Mutations in a minibinder against a Nitrospina FMN-binding protein

The starting design is an 84-residue minibinder with a short strand, a loop and two helices, set against an FMN-binding protein from Nitrospina. All structures are computed, and the effect of each sequence change is inferred from those predictions rather than measured.

Target sequence: MLKKYFLAALLVLFSTGTSMNPAWGHVTPNVRLHTIREVVRQLLPTGKLFVKEVTLTPQQKARLQALDNWDTRTDHFKFYISRDENNRLQRVVTTMIEFTPHGFLVMAVALDANGKIQEAMLTDIQSEPLTWVDPVLKSAFIQEFQGKDSSMSLTLEPKWIKSFTGISQSFALSIANSVKKSAQLFDVVFK

Starting design: KMSNREREFDIEDDSFFEEEEEELFERIMEALERMLQEAMEEAERNGGDDGEEAIQKVRQRIQAFKEMRRQRREEREERRRRRR

This is the structural model for those sequences.
């Protein structure tokens, strides 16, 4: 039930000391959908669990900066990974922060050892009340990335773009970009 | 071979996940502050009312995020007091 998230978002709006200007009086609350522990349980269900911190080499950084959908300046990344009993890489989970004109979101994306997308979870939204993004959260569009990798066009199909309007369309496009960036980052770091 | 750090963790390690949550929140904060700097630089280059609105919108997002972090810290400390 989303009722308690709606009430919590409403309390945050009243408690943040919103602007007296009507154009800026609308404070966008941050809504947590999943904790990192919940993400790890769901996306890395088997194997031994590791956290891996990577500082990109200049060559890896140049590979990311050459991509037209990356605007980050960071060269430090953190991954949650699982390894099997032979210590072989099993899955990699990225966390991506994406900004929209209406707020930000955080996506956790799981990839297998070959860089194929297995699953993705929206963990955080800074947006209007959750009901504005509800069509995106209830849709199955994220599942269509499953099995794809960085060698493919990881675009949001027109049917999904047309299914979402306004704020929800902006979030759907940002979600798709976060999945694409996760596959690209895997390719740079693990391949 | 990459020079990086990898370490094992336990799904039941509360302090590990508390640290990971705080680190994620710091990443979000850094990204928001970078957006503020970029908005301020763009407003200085272009001028006008549109630049000031963009700056104020990012400031509001930062304030809302700080308030959420403060509330979560208070909830965590409240839980610790009840365990004693």
């Amino acid at each position: 039930m989303l009722k308690k998230y709606f009430l919590a978002a409403l309390l945050v709006l009243f408690s943040t000391g919103t602007s007296m200007n009507p154009a800026w009086g609308h404070v966008t609350p941050n809504v947590r959908l999943h904790t990192i522990r919940e993400v790890v349980r769901q996306l890395l269900p088997t194997g031994k669990l590791f956290v891996k911190e990577v500082t990109l080499t200049p060559q890896q950084k140049a590979r990311l900066q050459a991509l037209d959908n990356w605007d980050t300046r960071t060269d430090h990344f953190k991954f949650y990974i699982s390894r099997d009993e032979n210590n072989r890489l099993q899955r990699v989970v990225t966390t991506m922060i994406e900004f929209t004109p209406h707020g930000f979101l955080v996506m956790a994306v799981a990839l297998d050892a070959n860089g194929k997308i297995q699953e993705a979870m929206l963990t955080d939204i800074q947006s209007e009340p959750l009901t504005w993004v509800d069509p995106v959260l209830k849709s199955a569009f994220i599942q269509e990335f499953q099995g794809k990798d960085s060698s493919m066009s990881l675009t949001l199909e027109p049917k999904w773009i047309k299914s979402f309007t306004g704020i929800s369309q902006s979030f759907a496009l940002s979600i798709a970009n976060s999945v694409k960036k996760s596959a690209q980052l895997f390719d740079v770091v693990f391949k | 071979k990459m020079s990086n750090r990898e370490r094992e963790f336990d799904i039941e390690d509360d302090s590990f996940f508390e640290e990971e949550e705080e680190e994620l929140f710091e990443r979000i904060m850094e990204a928001l502050e970078r957006m503020l700097q970029e908005a301020m630089e763009e407003a200085e280059r272009n001028g006008g009312d549109d630049g000031e609105e963009a700056i104020q919108k990012v400031r509001q997002r930062i304030q809302a995020f700080k308030e959420m972090r403060r509330q979560r810290r208070e909830e965590r400390e409240e839980r610790r007091r009840r365990r004693r």

The binder's strand pairs with the target strand running from Leu49 to Glu53. Binder Phe9, Ile11 and Phe17 gather around target Val40. The first helix continues past target Ile36 toward Ile97, Phe99 and Phe104, while the second lies near target Asn30 and Gln126. All mutations are in the binder, and each candidate is compared with the working design, the best so far.

1. With Arg34 to Met and Met35 to Leu in the first helix, and Gln60 to Arg in the second, binding is expected to stay level. Position 34 has no steady contact either way, and Leu35 preserves the nonpolar contact with target Phe99. Arg60 reaches target His26 without evident benefit.

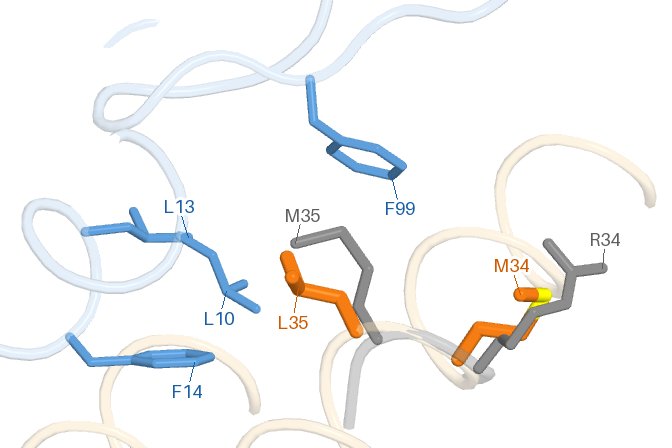
Met35 to Leu and Arg34 to Met near target Phe14 and Phe99, with old side chains gray, new ones orange and target residues blue. Here and below, any dashes link polar atoms that lie close in one sampled model; the text follows the consensus of the predictions, so the two can differ.

2. Glu12 to Lys in the loop, with Phe16 to Ala and Arg27 to Gly in the first helix, leaves the predicted interaction undisturbed. The binder gives up, respectively, a salt bridge to target Arg41, contact with Val51 and hydrogen bonds to Thr95. These contacts appear dispensable.

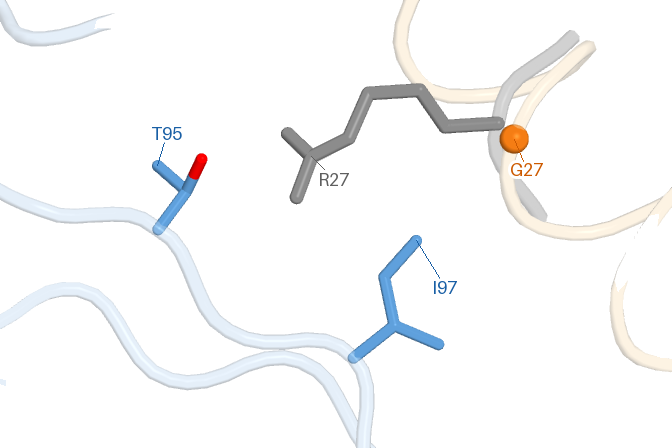
Arg27 to Gly, with target Thr95 and Ile97.

3. The predicted effect of Arg5 to Gln in the strand, with Glu20 to Gln and Glu21 to Gln in the first helix, is neutral. Salt bridges to target Glu53, Lys78 and Arg32 disappear. The amides may suffice because strand pairing survives, as do hydrogen bonds to target Lys78, Tyr80 and the Ile36 backbone.

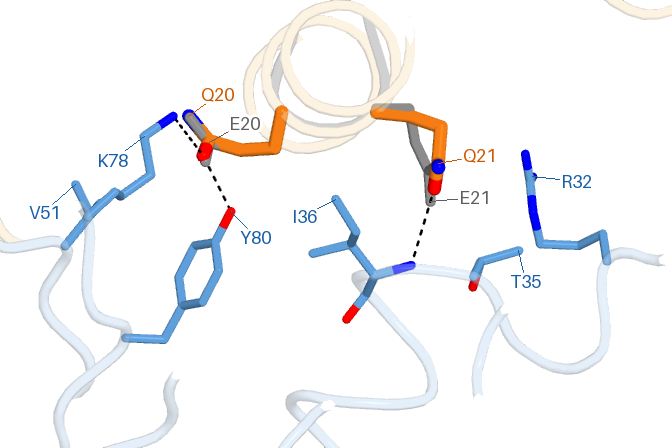
Glu20 to Gln and Glu21 to Gln, with target Arg32, Ile36, Lys78 and Tyr80.

4. After Lys57 to Arg, Gln60 to Arg and Arg61 to Asn, all in the second helix, the binder is predicted to hold more tightly. Arg57 hydrogen-bonds to the target Pro101 backbone, which the lysine did not, while Arg60 has no steady partner. Asn61 stays against target Gln126 and adds a backbone hydrogen bond to it, and binder Ala64 gains one to target Asn30. Better polar anchoring of this helix may explain the gain. This becomes the working design.

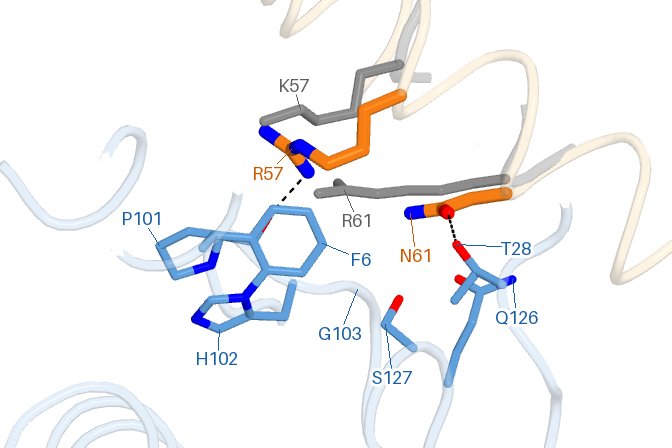
Arg61 to Asn and Lys57 to Arg, with target Pro101, His102 and Gln126.

5. Phe9 to Trp in the loop, Arg34 to Tyr in the first helix and Phe65 to Val in the second give an impaired binder in the model. Trp9 retains most of its neighbors but loses target Tyr80. Val65 still touches target Phe104, though binder Leu32 no longer does, so thinner packing there may contribute. Tyr34 makes no steady contact.

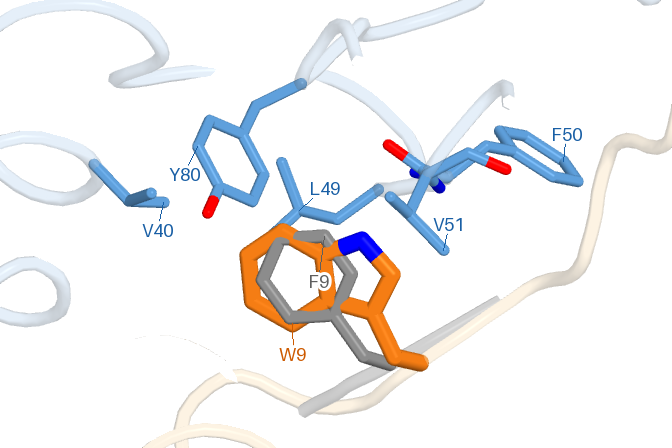
Phe9 to Trp, with target Val40, Leu49, Phe50, Val51 and Tyr80.

6. Glu12 to Pro in the loop, with Arg57 to Tyr and Arg72 to Gln in the second helix, likely disfavors complex formation. Tyr57 trades the bond to target Pro101 for one to His102 and meets Phe14 and Trp24, while binder Ala64 loses its bond to target Asn30. Pro12 drops the salt bridge to target Arg41, as Lys12 did harmlessly, but also constrains the backbone. Moving position 72 away from target Arg32 does not compensate.

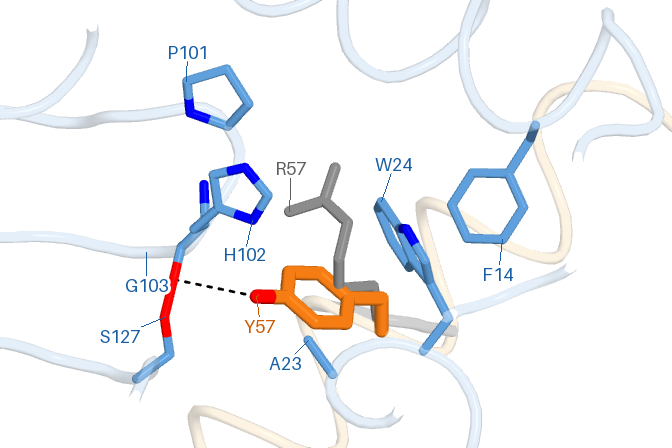
Arg57 to Tyr, with target Phe14, Trp24, Pro101 and His102, the old binder laid onto the new pose.

7. With Phe16 to Leu, Glu20 to Ser and Glu38 to Phe in the first helix, binding is expected to hold steady. Leu16 still covers target Val51, and Ser20 hydrogen-bonds to target Lys78 and Tyr80 without needing a charge. Phe38 replaces an acid near target Asp71 and meets Leu2, Phe6 and Leu10, for no net gain.

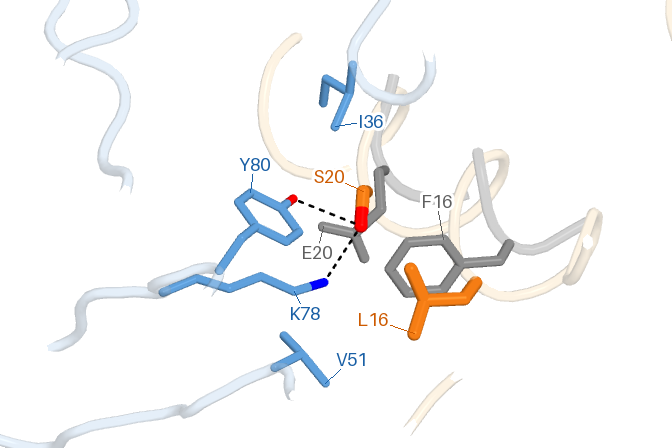
Glu20 to Ser and Phe16 to Leu, with target Ile36, Val51, Lys78 and Tyr80.

8. Phe17 to Met, Glu21 to Met and Arg27 to Trp, all in the first helix, undermine the modelled interaction. Met17 fails to reach target Val40. Met21 has neither the salt bridge to target Arg32 nor the hydrogen bond to Ile36, and Trp27 exchanges bonds to target Thr95 for contact with Met96. Since glycine was tolerated at 27, the losses at 17 and 21 are likelier causes, unless the bulky ring itself interferes.

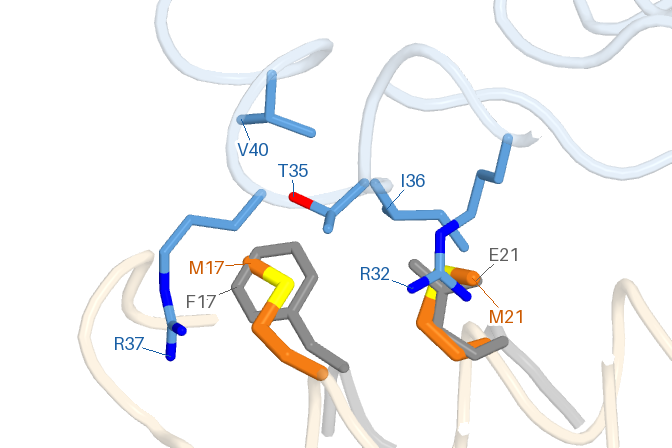
Glu21 to Met and Phe17 to Met, with target Arg32, Ile36, Arg37 and Val40.

9. The computed effect of Phe25 to Met, Leu32 to Ile and Arg34 to His in the first helix is negative. Met25 leaves target Arg32 for Thr28, Ile32 keeps target Phe99 and Phe104, and His34 only grazes target Arg73. The binder shifts, and its second helix loses the bonds to target Gln126 and Asn30, which may be the cost.

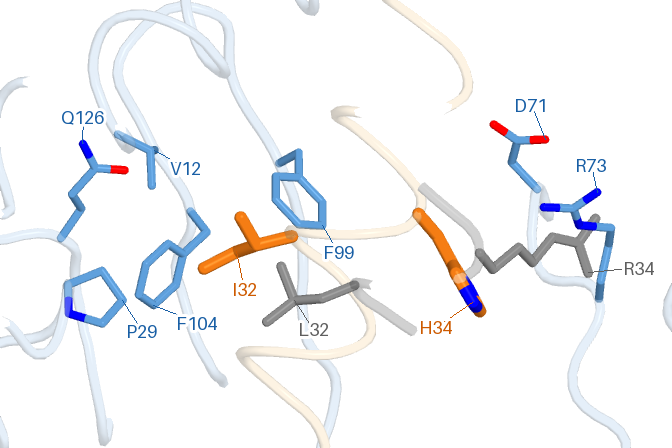
Leu32 to Ile and Arg34 to His, with target Arg73, Phe99 and Phe104.

10. After Phe9 to Tyr in the loop, Glu38 to Asp in the first helix and Arg72 to Leu in the second, the predicted hold is tighter. Tyr9 loses target Tyr80 but keeps Val40 and Leu49 through Val51. Asp38 no longer sits near target Asp71, and Leu72 removes a positive charge beside target Arg32. Reduced repulsion is plausible, although candidates 6 and 7 each removed one of these pairs without a net gain. This becomes the working design.

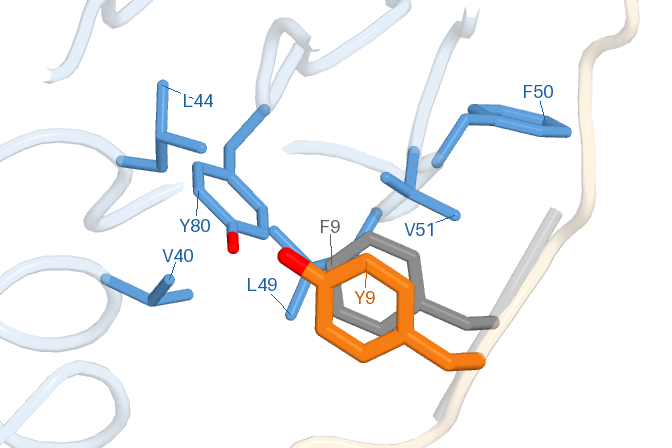
Phe9 to Tyr, with target Val40, Leu49, Phe50, Val51 and Tyr80.

11. Asp10 to Gln in the loop, with Glu21 to His and Ala31 to Gln in the first helix, yields a weaker predicted binder. Gln10 reaches target Phe50, and Gln31 adds target Arg73 to its contact with Phe99. His21 exchanges the salt bridge to target Arg32 for a hydrogen bond to Asp124. The binder shifts, with Arg5 pairing to target Thr55 instead of Glu53, and this slip may outweigh the added contacts.

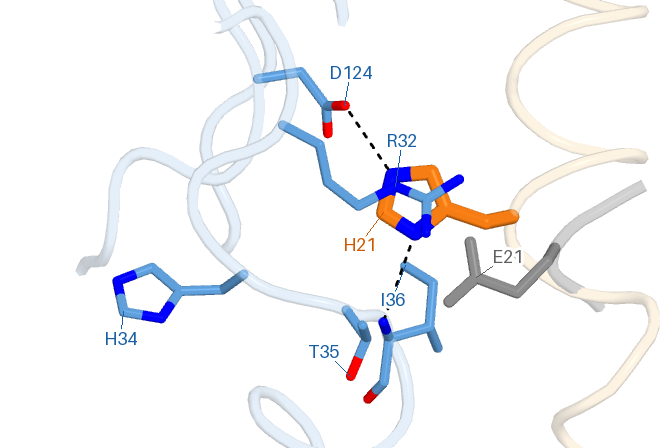
Glu21 to His, with target Arg32, Thr35, Ile36 and Asp124.

12. Glu21 to Arg and Phe25 to Leu in the first helix, with Ala64 to Asn in the second, likely disfavor complex formation. All three positions lose steady contact. Arg21 presumably repels target Arg32, which the glutamate attracted, Leu25 no longer lies against that residue, and position 64 loses its bond to target Asn30.

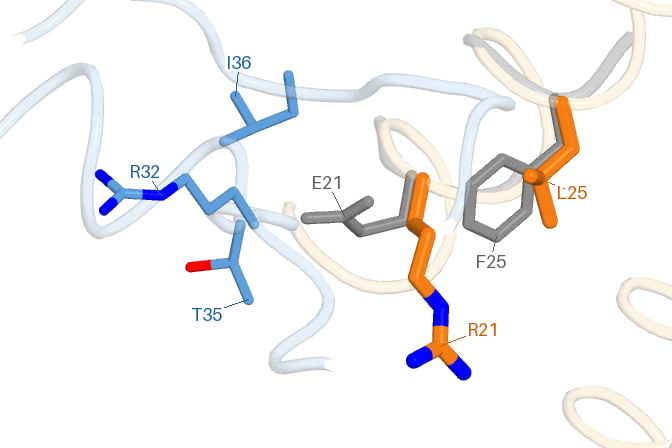
Glu21 to Arg and Phe25 to Leu, with target Arg32, Thr35 and Ile36.

13. With Ser3 to Gly before the strand, Phe17 to Arg in the first helix and Phe65 to Leu in the second, binding is expected to fall sharply. Arg17 replaces a ring nestled against target Ile36, Arg37 and Val40 with a charge that opposes Arg37. Leu65 loses target Phe104, and the binder shifts. Gly3 pairs with the target Thr55 backbone, apparently too little to offset two lost aromatic contacts.

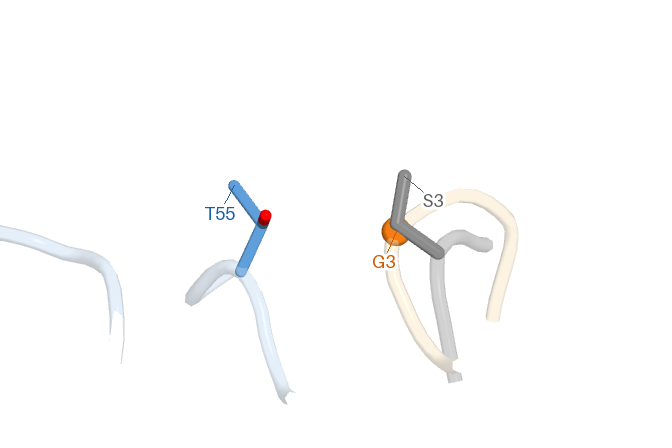
Ser3 to Gly, with target Thr55.

14. Arg5 to Lys and Arg7 to Leu in the strand, with Phe17 to Thr in the first helix, severely undermine the predicted interaction. Both strand positions keep their backbone pairing. Thr17 hydrogen-bonds to target Arg37 but no longer covers Ile36 or Val40, again suggesting that this site needs a large nonpolar group.

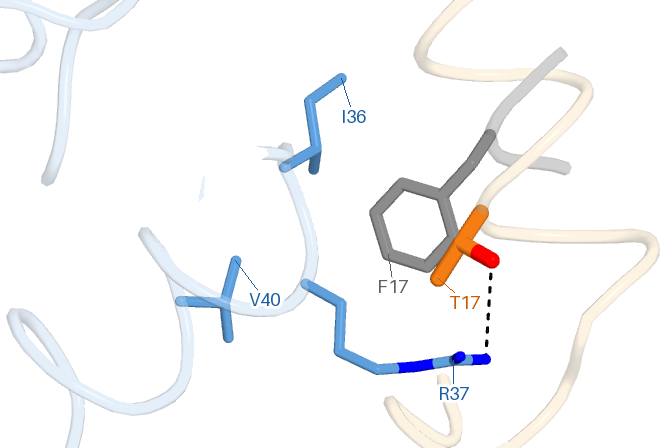
Phe17 to Thr, with target Ile36, Arg37 and Val40.

15. The modelled effect of Ser3 to Phe before the strand, Glu6 to Gly within it and Glu21 to Gln in the first helix is strongly negative. Phe3 finds no steady partner. Gly6 loses salt bridges to target Lys52 and Arg83 and contact with Phe50 and Ile81, and the strand slips out of register. Gln21 keeps its bond to target Ile36 and was tolerated earlier, so the flexible glycine is the main suspect.

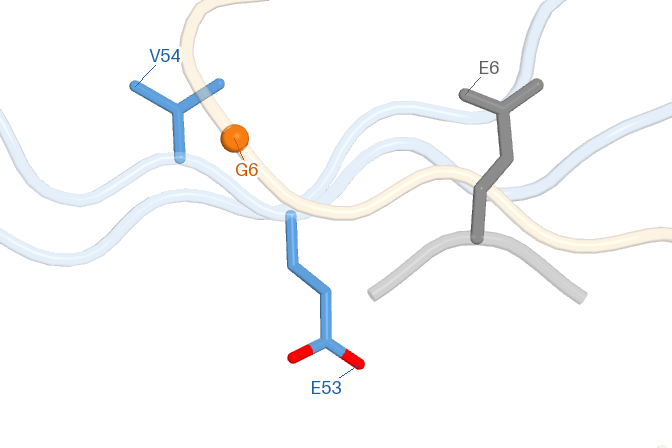
Glu6 to Gly, with target Glu53 and Val54, the old binder laid onto the new pose.

16. After Asn4 to Lys and Tyr9 to His on either side of the strand, and Phe65 to His in the second helix, the binder is predicted to hold far more loosely. Lys4 leaves target Val54. His9 pairs with target Val51 instead of Leu49 and loses Val40 as the strand slides. His65 gives up target Phe104 for a hydrogen bond to Asn30. Smaller, polar rings seem poorly suited to both hydrophobic sites.

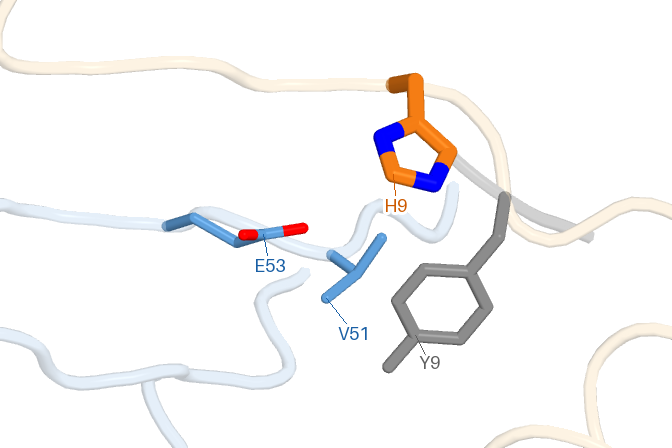
Tyr9 to His, with target Val51 and Glu53, the old binder laid onto the new pose.

17. Glu20 to Ser and Leu32 to Gln in the first helix, with Asn61 to Glu in the second, give a greatly impaired binder in the model. As the binder shifts, Glu61 abandons target His102 and Gln126 for His26, and Gln32 places a polar group against target Phe99 and Phe104. Ser20 now lacks bonds to target Lys78 and Tyr80, but its earlier tolerance points toward the other two mutations.

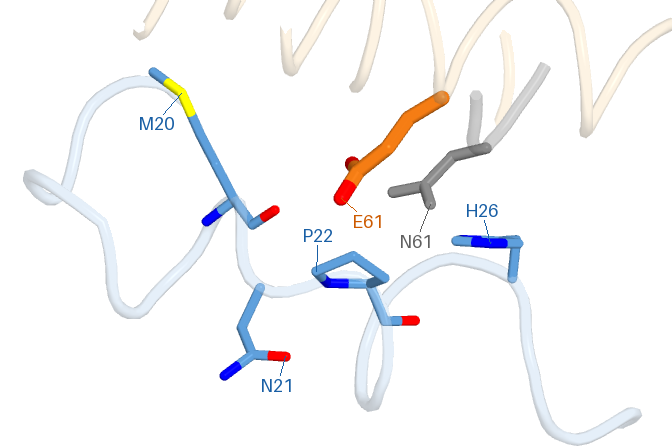
Asn61 to Glu, with target Met20, Pro22 and His26, the old binder laid onto the new pose.

18. Arg7 to Lys and Glu8 to Ser in the strand, with Ile11 to Val in the loop, likely leave complex formation unaffected. Lys7 stays paired with target Val51, and Ser8 still touches target Phe50. The shorter Val11 retains only its backbone bond to target Arg37, but binder Phe16 and Phe17 now reach target Leu49 and may compensate.

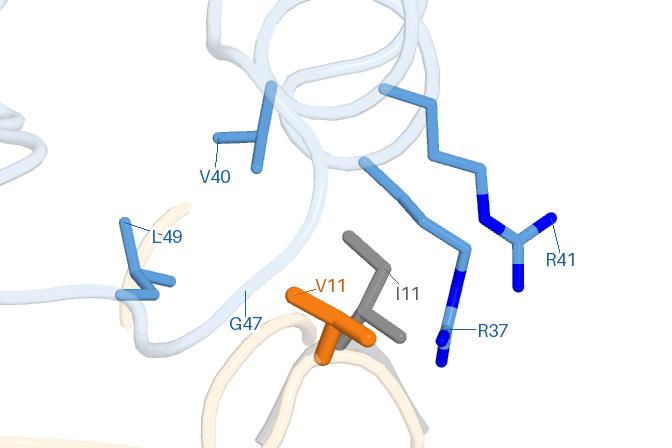
Ile11 to Val, with target Arg37, Val40, Arg41 and Leu49.

The best design overall is candidate 10, which is predicted to bind better than the start. It carries Phe9 to Tyr, Glu38 to Asp, Lys57 to Arg, Gln60 to Arg, Arg61 to Asn and Arg72 to Leu.

Final design: KMSNREREYDIEDDSFFEEEEEELFERIMEALERMLQDAMEEAERNGGDDGEEAIQRVRRNIQAFKEMRRQLREEREERRRRRR

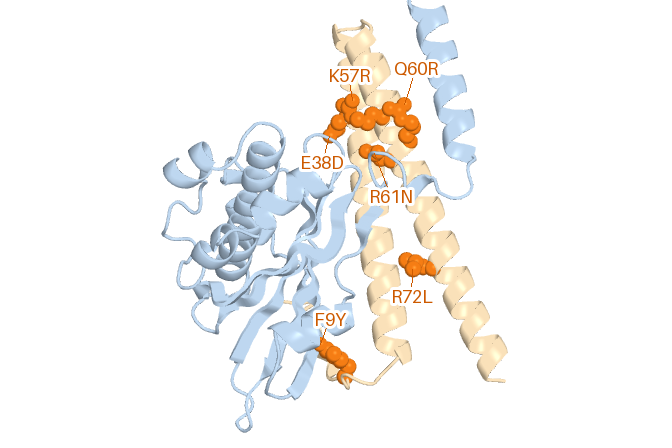
The final complex, with the target pale blue, the binder pale orange and side chains that differ from the start as orange spheres.

Because the mutations come in groups, the role of each position is an inference. The predictions favor a binder strand held in register along target Leu49 to Glu53, with Glu6 facing target Lys52 and Arg83. They favor Phe or Tyr at binder position 9 and Phe at 17 around target Val40, and Phe65 and Leu32 against target Phe104. On the polar side, they favor Asn61 beside target His102 and Gln126, Ala64 beside target Asn30, and Glu21, or possibly Gln, at the target Ile36 backbone, with Phe25 against target Arg32. Binder positions 12, 16, 20 and 27 accept some substitutions, so their original contacts appear less important. The changes to avoid are glycine at position 6, small or polar replacements for the key aromatic residues, and positive charge facing target Arg32 or Arg37.